# Substitutions in a nanobody against a TusA family sulfurtransferase

The target, a sulfurtransferase TusA family protein: MSDTRLEADVTVNAIGSSCPGPMMDLVGKAKDVDPGTVIRLQSSNEETEPDVSEWASESGNELVDVVDRGDHWDLYVRIDD

The starting nanobody: QLQLVESGGGLVQAGGSLRLSCTASGSVHAMGWFRQGPGKEREFVAYIRWSSGRTYYADSVKGRFTISRDNAKNTLYLQMNSLKSEDTAVYYCAAVRWSAYEFEEVWGKGTRVTVSS

The predicted pose of the binder on its target:
């Protein structure tokens, strides 16, 4: 039941970064935003989704949607409030 | 505090093999190997996700190096085969762990690998 028109409050561009770059960027941004913020993490690394999913499961944050844009993925992450 | 201890470096002839080890003092989400050759910046070598065991390699080492781990010993390994002079470097073990708002990256002190021709 994901939102069909999910909008991001902030974008983190990690396209081209190898592991663990996308996770470092995501967690760092998550520390700096207000609770309830939706982060769009952009990554061209296929392993980013499993990493984010594990992190969200352990942290109480939510991976809301993953969108394949062709040359990268957009991962929408809601920061728990 | 998470600590990493590497071992296994040394002098080896080109074409030879070495196995590096790195033991972590606590839980980790992922561990990997990086190296810094003379006059160069530190570069990625290989990485393993701790829970799944899934591995990732730099193109320069694919087919020659194998990363692995032993969960019971909380120890990371790097098997280095078909060594070349350009593999000469200090090899660093690195580990990451994260929580909701903390990304922790920890580095070992490094172990020197010298490949002679």
């Amino acid at each position: 039941m994901s939102d069909t028109r999910l909008e991001a409050d902030v974008t983190v561009n990690a396209i081209g970064s190898s592991c663990p770059g996308p996770m470092m960027d995501l967690v760092g941004k998550a520390k700096d935003v207000d609770p309830g913020t939706v982060i769009r993490l952009q990554s061209s690394n296929e392993e980013t989704e499993p990493d984010v999913s594990e992190w969200a499961s352990e942290s109480g944050n939510e991976l809301v949607d993953v969108v394949d844009r062709g040359d990268h993925w957009d991962l929408y992450v809601r920061i728990d409030d | 505090q998470l600590q990493l201890v590497e071992s296994g470096g040394g002098l080896v002839q080109a074409g030879g093999s070495l196995r590096l080890s790195c033991t972590a003092s606590g839980s980790v989400h992922a561990m990997g190997w990086f190296r810094q050759g003379p006059g160069k910046e530190r570069e990625f070598v290989a990485y393993i996700r701790w829970s799944s065991g899934r591995t990732y390699y730099a193109d320069s080492v694919k087919g020659r190096f194998t990363i692995s781990r032993d969960n019971a010993k909380n120890t990371l390994y790097l098997q280095m085969n078909s060594l070349k002079s350009e593999d000469t470097a200090v090899y660093y073990c690195a580990a990451v762990r994260w929580s909701a708002y903390e990304f922790e990256e920890v580095w070992g002190k490094g172990t020197r690998v010298t490949v002679s021709s």

The site is largely helical. The target's Cys19, Pro20, Met23, Met24, Val27 and Trp55 form a hydrophobic patch, beside an acidic stretch of Glu46, Glu47, Asp51, Glu54 and Glu58.

All structures and binding outcomes here are computed predictions, and none is measured. Numbering runs sequentially along each chain and follows no antibody scheme. Each step modifies the working design, meaning the best nanobody so far.

## Step 1: F103Y

The binder's Phe103 rests against the target's Pro20, Met23, Met24 and Val27. What does adding a hydroxyl with F103Y do?

It makes a poorer predicted binder. The complex cannot be modelled with confidence, so a cost for placing a polar group on this patch is only a guess.

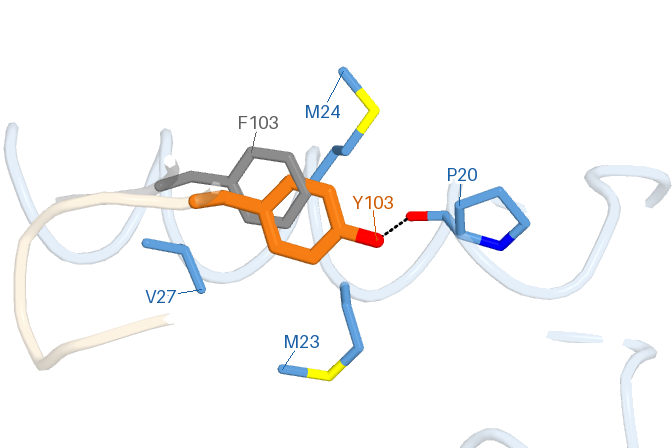
F103Y beside target Pro20, Met23, Met24 and Val27, with the old side chain gray, the new one orange and target residues blue. The close-ups each come from a single predicted structure, whose polar contacts are dashed; a bond that most other predictions lack is treated as absent in the text.

## Step 2: S51R and F103Y

The binder's Ser51 only grazes the target's Glu54, while Phe103 lies on the hydrophobic patch. How do S51R and F103Y fare together?

This variant is a poorer predicted binder. Its placement is uncertain, leaving it unclear whether the arginine reaches the acidic stretch.

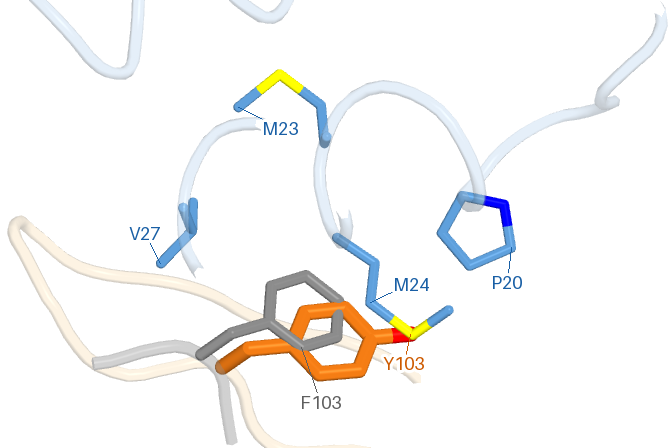
F103Y with target Pro20, Met23, Met24 and Val27.

## Step 3: F103L

F103L keeps a nonpolar side chain where the binder's ring meets target Pro20, Met23, Met24 and Val27. How does leucine compare?

Leucine gives a poorer predicted binder. No reliable arrangement emerges, though the smaller side chain may cover the patch less well.

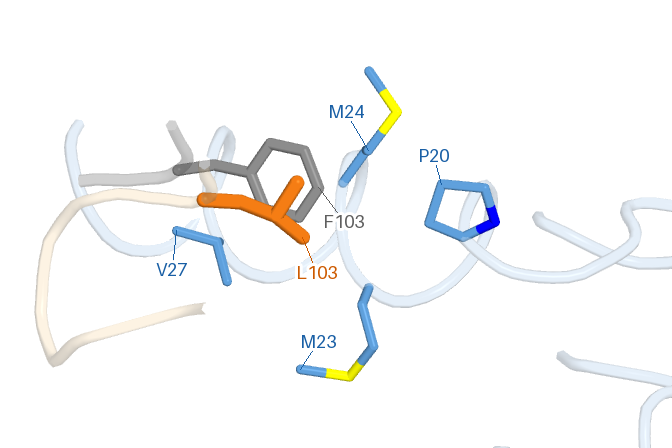
F103L with target Pro20, Met23, Met24 and Val27.

## Step 4: E102D and F103Y

The binder's Glu102 forms a salt bridge with target Lys31, next to Phe103 on the patch. What follows from E102D with F103Y?

The result is a far poorer predicted binder, with no dependable model of its contacts. The drop exceeds that of F103Y alone, perhaps because the shorter aspartate reaches the lysine less easily.

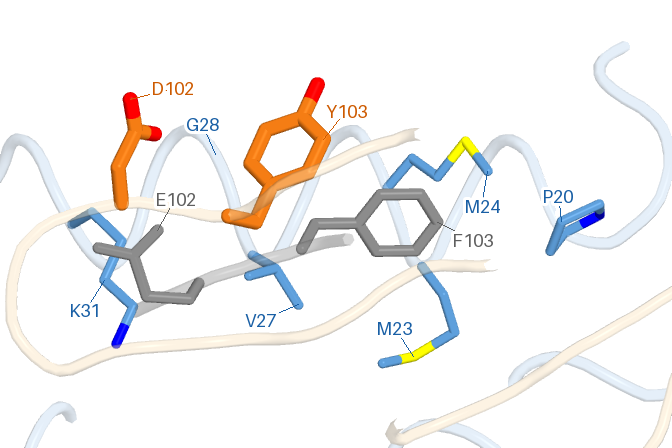
E102D and F103Y with target Pro20, Met23, Met24, Val27 and Lys31.

## Step 5: E102Q and F103W

E102Q removes the charge that pairs with target Lys31, and F103W enlarges the ring on the hydrophobic patch. What is their joint effect?

They make a far poorer predicted binder that cannot be placed confidently. Lost charge pairing or crowding could contribute, but this step cannot separate them.

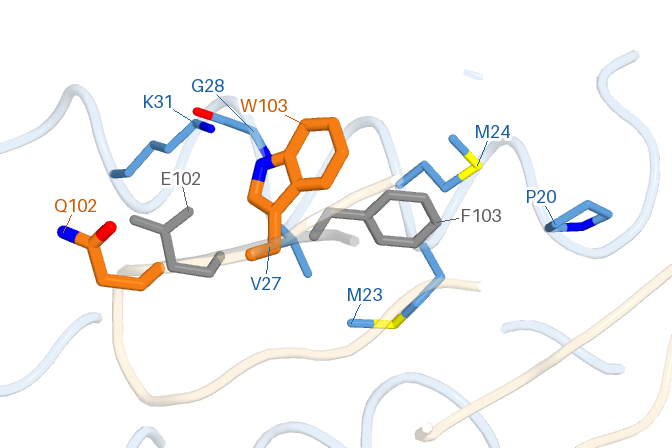
E102Q and F103W with target Pro20, Met23, Met24, Val27 and Lys31.

## Step 6: W98Y

The binder's Trp98 lies against the target's Met23 and Trp55. What happens with the smaller ring of W98Y?

The nanobody becomes a poorer predicted binder. Tyrosine keeps the contact with target Trp55 but loses Met23, suggesting that tryptophan's broader ring is what spans the two.

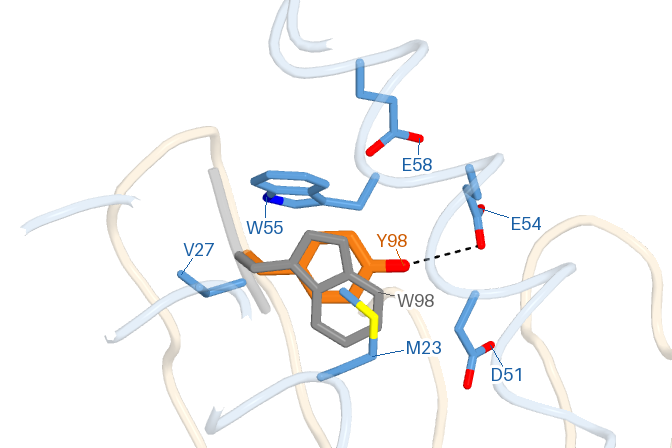
W98Y with target Met23, Val27, Asp51, Glu54, Trp55 and Glu58.

## Step 7: V96Y and F103Y

The binder's Val96 touches target Pro20, which Phe103 also contacts along with Met23, Met24 and Val27. How does the pair V96Y and F103Y compare?

It is about as good a predicted binder, and the starting sequence remains the working design. Tyr96 touches target Pro20 and Met24, while Tyr103 keeps only Met24 and Val27. Gains elsewhere include a hydrogen bond from binder Tyr47 to target Asp51. Given step 1, V96Y appears to offset F103Y, plausibly by covering more of the patch.

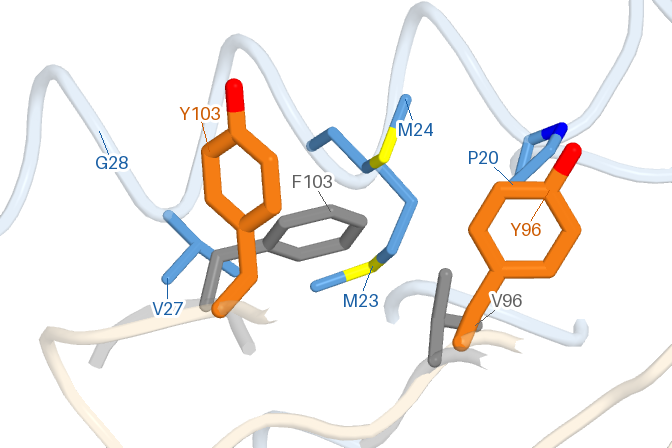
V96Y and F103Y with target Pro20, Met23, Met24, Val27 and Gly28.

## Step 8: Y56H

The binder's Tyr56 leans on target Glu47 and hydrogen bonds to it. What does Y56H change?

The variant is neither a better nor a poorer predicted binder, and it is not kept. Histidine makes no lasting target contact, so the tyrosine's interactions probably contribute little.

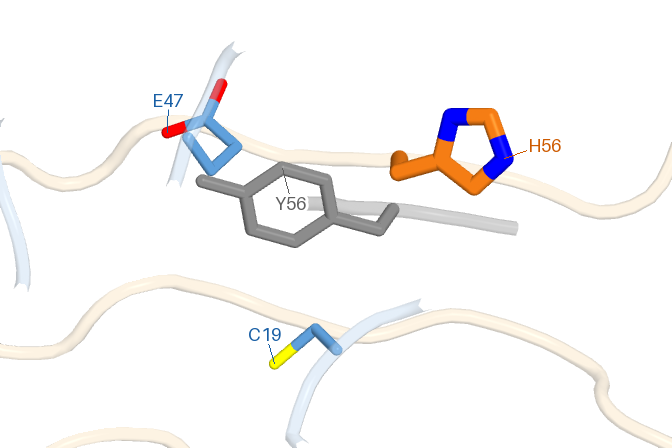
Y56H with target Cys19 and Glu47.

## Step 9: Y101V and F103M

The binder's Tyr101 contacts target Ala30, Lys31 and Ile79, and Phe103 covers the neighboring patch. How do Y101V and F103M fare?

Together they give a far poorer predicted binder with no trustworthy placement. Removing two rings probably sacrifices contact surface, although neither substitution is tested alone.

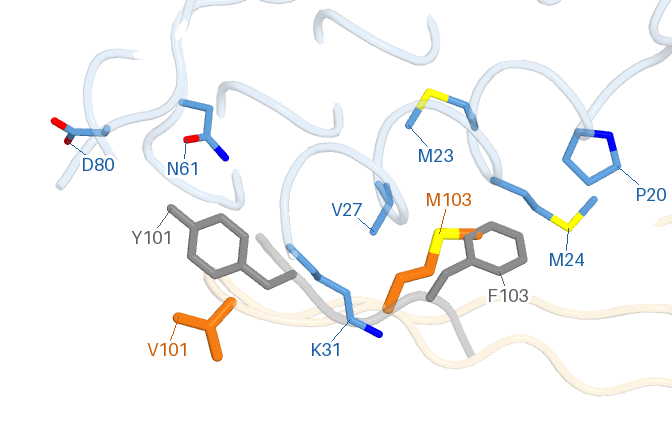
Y101V and F103M with target Pro20, Met23, Met24, Val27, Lys31, Asn61 and Asp80.

## Step 10: V96F

The binder's Val96 meets target Pro20 with a small, branched side chain. What does V96F do there?

It yields a far better predicted binder, which becomes the working design. Phe96 still touches Pro20, and an aromatic face often stacks well against proline, a likely reason for the gain.

The interface also shifts. Binder Phe44 reaches target Cys19, and binder Tyr47 touches target Glu47 and hydrogen bonds to Asp51. Binder Arg54 lets go of target Glu47, and binder Tyr101 leaves target Ile79.

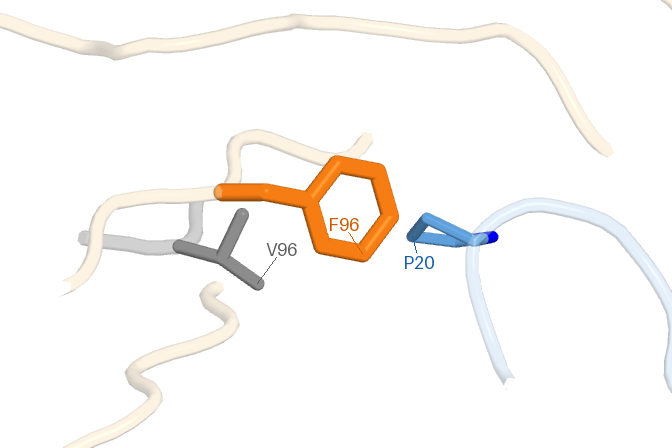
V96F with target Pro20.

## Step 11: S51R and F103Y

With Phe96 in place, binder Ser51 brushes target Glu54, and Phe103 contacts target Met23, Met24 and Val27. What do S51R and F103Y do now?

They produce a poorer predicted binder. Arg51 forms a salt bridge with target Glu58, but Tyr103 loses Met23. Binder His29 and Trp98 also lose target Glu54 and Asp51, respectively. The new charge pair apparently does not repay the lost packing.

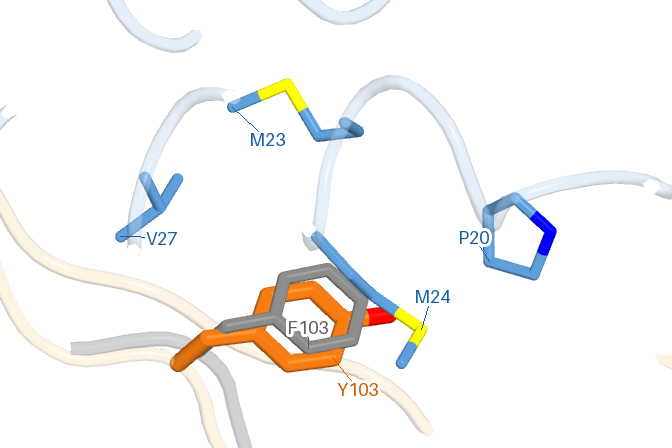
F103Y with target Pro20, Met23, Met24 and Val27.

## Step 12: F103Y

The working design's Phe103 sits against target Met23, Met24 and Val27. How does F103Y alone behave in this background?

The outcome is a poorer predicted binder. Tyrosine touches the same three residues, so the contacts do not explain the decline.

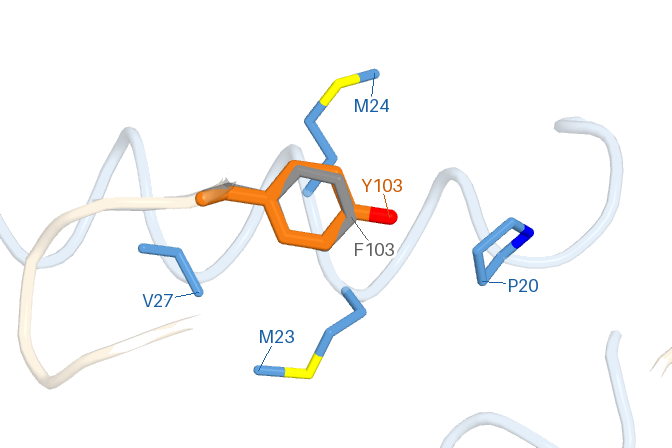
F103Y with target Pro20, Met23, Met24 and Val27.

## Step 13: A30G and F96Y

The binder's Ala30 has no consistent target contact, and its Phe96 rests on target Pro20. What comes of A30G with F96Y?

A poorer predicted binder results. Tyr96 stays on Pro20 while other contacts rearrange: for example, binder Phe44 loses target Cys19, and binder Glu102 gains a salt bridge to target Lys31. Either glycine's flexibility or the added hydroxyl could be responsible.

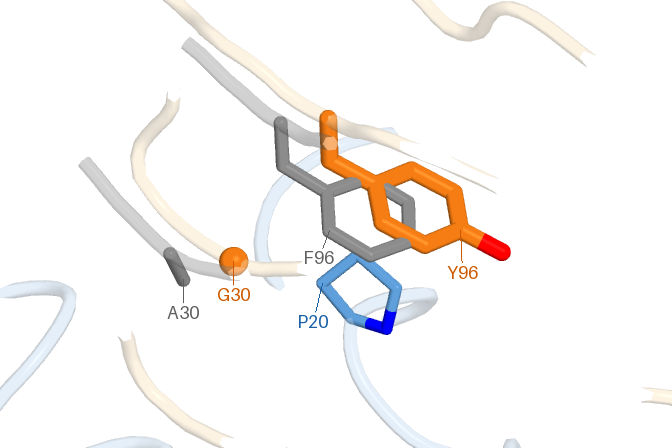
F96Y and A30G with target Pro20.

## Step 14: Y47H

The binder's Tyr47 touches target Cys19, Pro20, Glu47 and Asp51, and hydrogen bonds to the last. How does Y47H compare?

Histidine makes this a poorer predicted binder. It retains only Cys19, which binder Phe44 no longer reaches. The shorter side chain seems unable to link the hydrophobic patch to the acidic stretch.

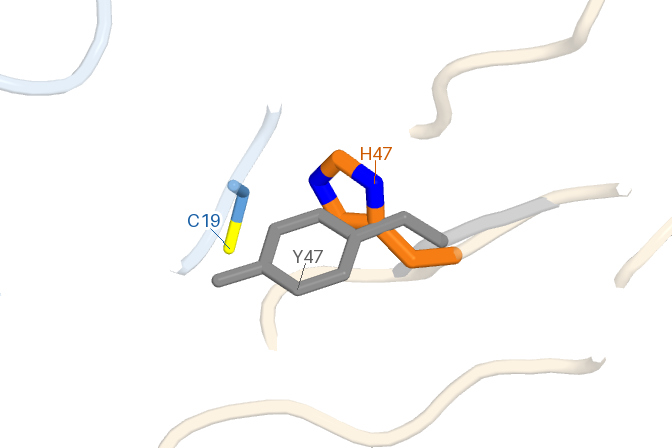
Y47H with target Cys19, the old binder overlaid on the new pose.

## Step 15: R49S and F103Y

The binder's Arg49 forms salt bridges with target Asp51 and Glu54, touches Pro50 and hydrogen bonds to its backbone. Phe103 contacts target Met23, Met24 and Val27. What happens with R49S and F103Y?

The pair gives a better predicted binder, and both substitutions join the working design. Ser49 only skims target Glu54, but binder Ser51 now hydrogen bonds to it. Tyr103 keeps all three contacts.

Since F103Y alone is unfavorable in step 12, the gain points to R49S. The bulky arginine may cost more to confine and strip of water than its salt bridges return.

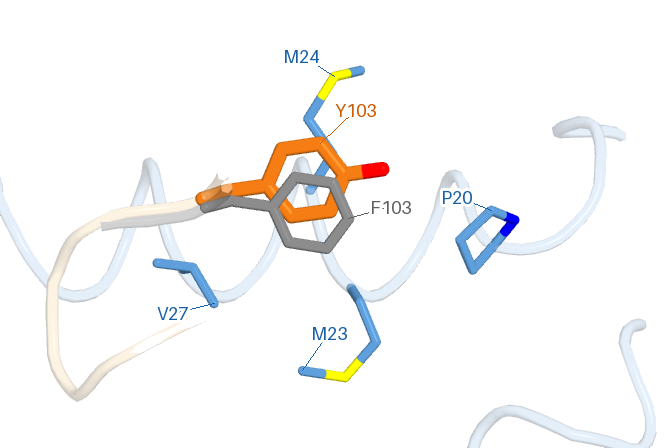
F103Y with target Pro20, Met23, Met24 and Val27.

## Step 16: S51N

The binder's Ser51 donates a hydrogen bond to target Glu54. What is the effect of S51N?

It gives a comparable predicted binder, and serine stays. Asparagine also hydrogen bonds to Glu54, suggesting that either small donor serves.

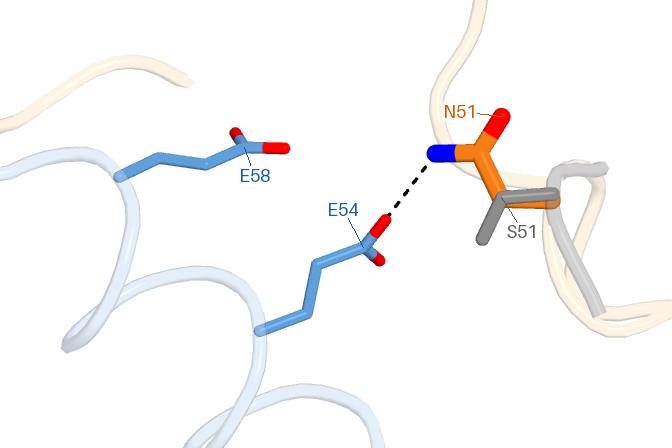
S51N with target Glu54 and Glu58.

## Step 17: F96M

The binder's Phe96 lies against target Pro20. How does the flexible, nonpolar side chain of F96M fare?

This is a far poorer predicted binder, so phenylalanine stays. Methionine still touches Pro20, and contact alone cannot explain the loss. A flat, rigid ring probably fits the proline better.

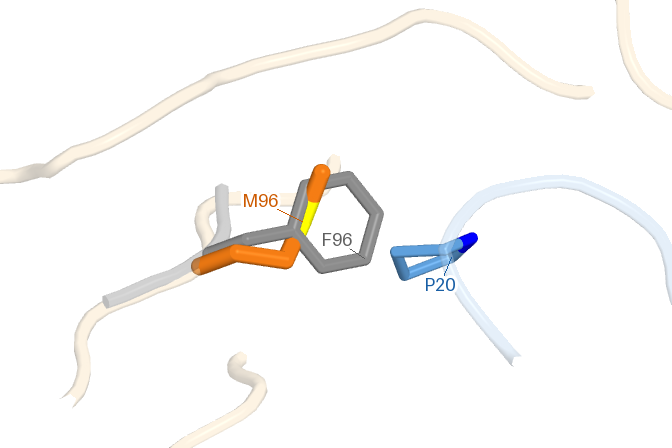
F96M with target Pro20.

## The final design and what the target favors

The best design overall comes from step 15: QLQLVESGGGLVQAGGSLRLSCTASGSVHAMGWFRQGPGKEREFVAYISWSSGRTYYADSVKGRFTISRDNAKNTLYLQMNSLKSEDTAVYYCAAFRWSAYEYEEVWGKGTRVTVSS

It carries R49S, V96F and F103Y, and is a far better predicted binder than the starting nanobody, with a confidently modelled interface.

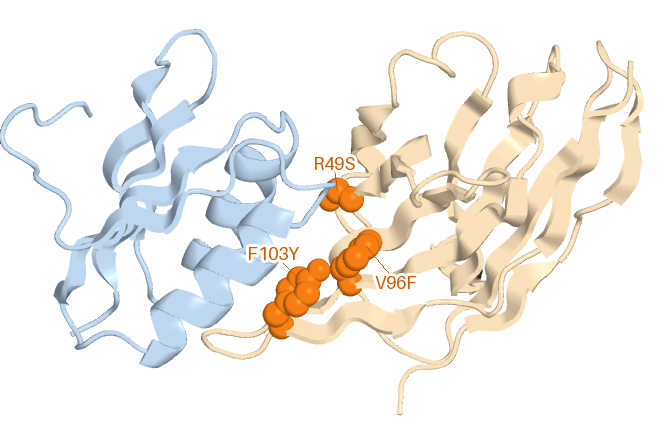
The final complex, with the target pale blue, the binder pale orange and the side chains of R49S, V96F and F103Y as orange spheres.

The predictions favor aromatic side chains across the hydrophobic patch, above all binder Phe96 against target Pro20. They also favor binder Trp98 spanning target Met23 and Trp55, and binder Tyr47 linking target Cys19 and Pro20 to Asp51.

Binder position 103 suits a six-membered aromatic ring over target Met23, Met24 and Val27. Although the final design has tyrosine, phenylalanine is preferred in both direct comparisons. Binder Tyr101 covers target Ala30 and Lys31, but its contribution is never isolated.

Facing the acidic stretch, the predictions favor small polar residues: serine at binder position 49, and serine or asparagine at 51. Position 56 tolerates histidine. They argue against adding arginine simply to match the target's charge, shrinking the rings at binder positions 47 and 98, or giving up the rings at 96 and 103.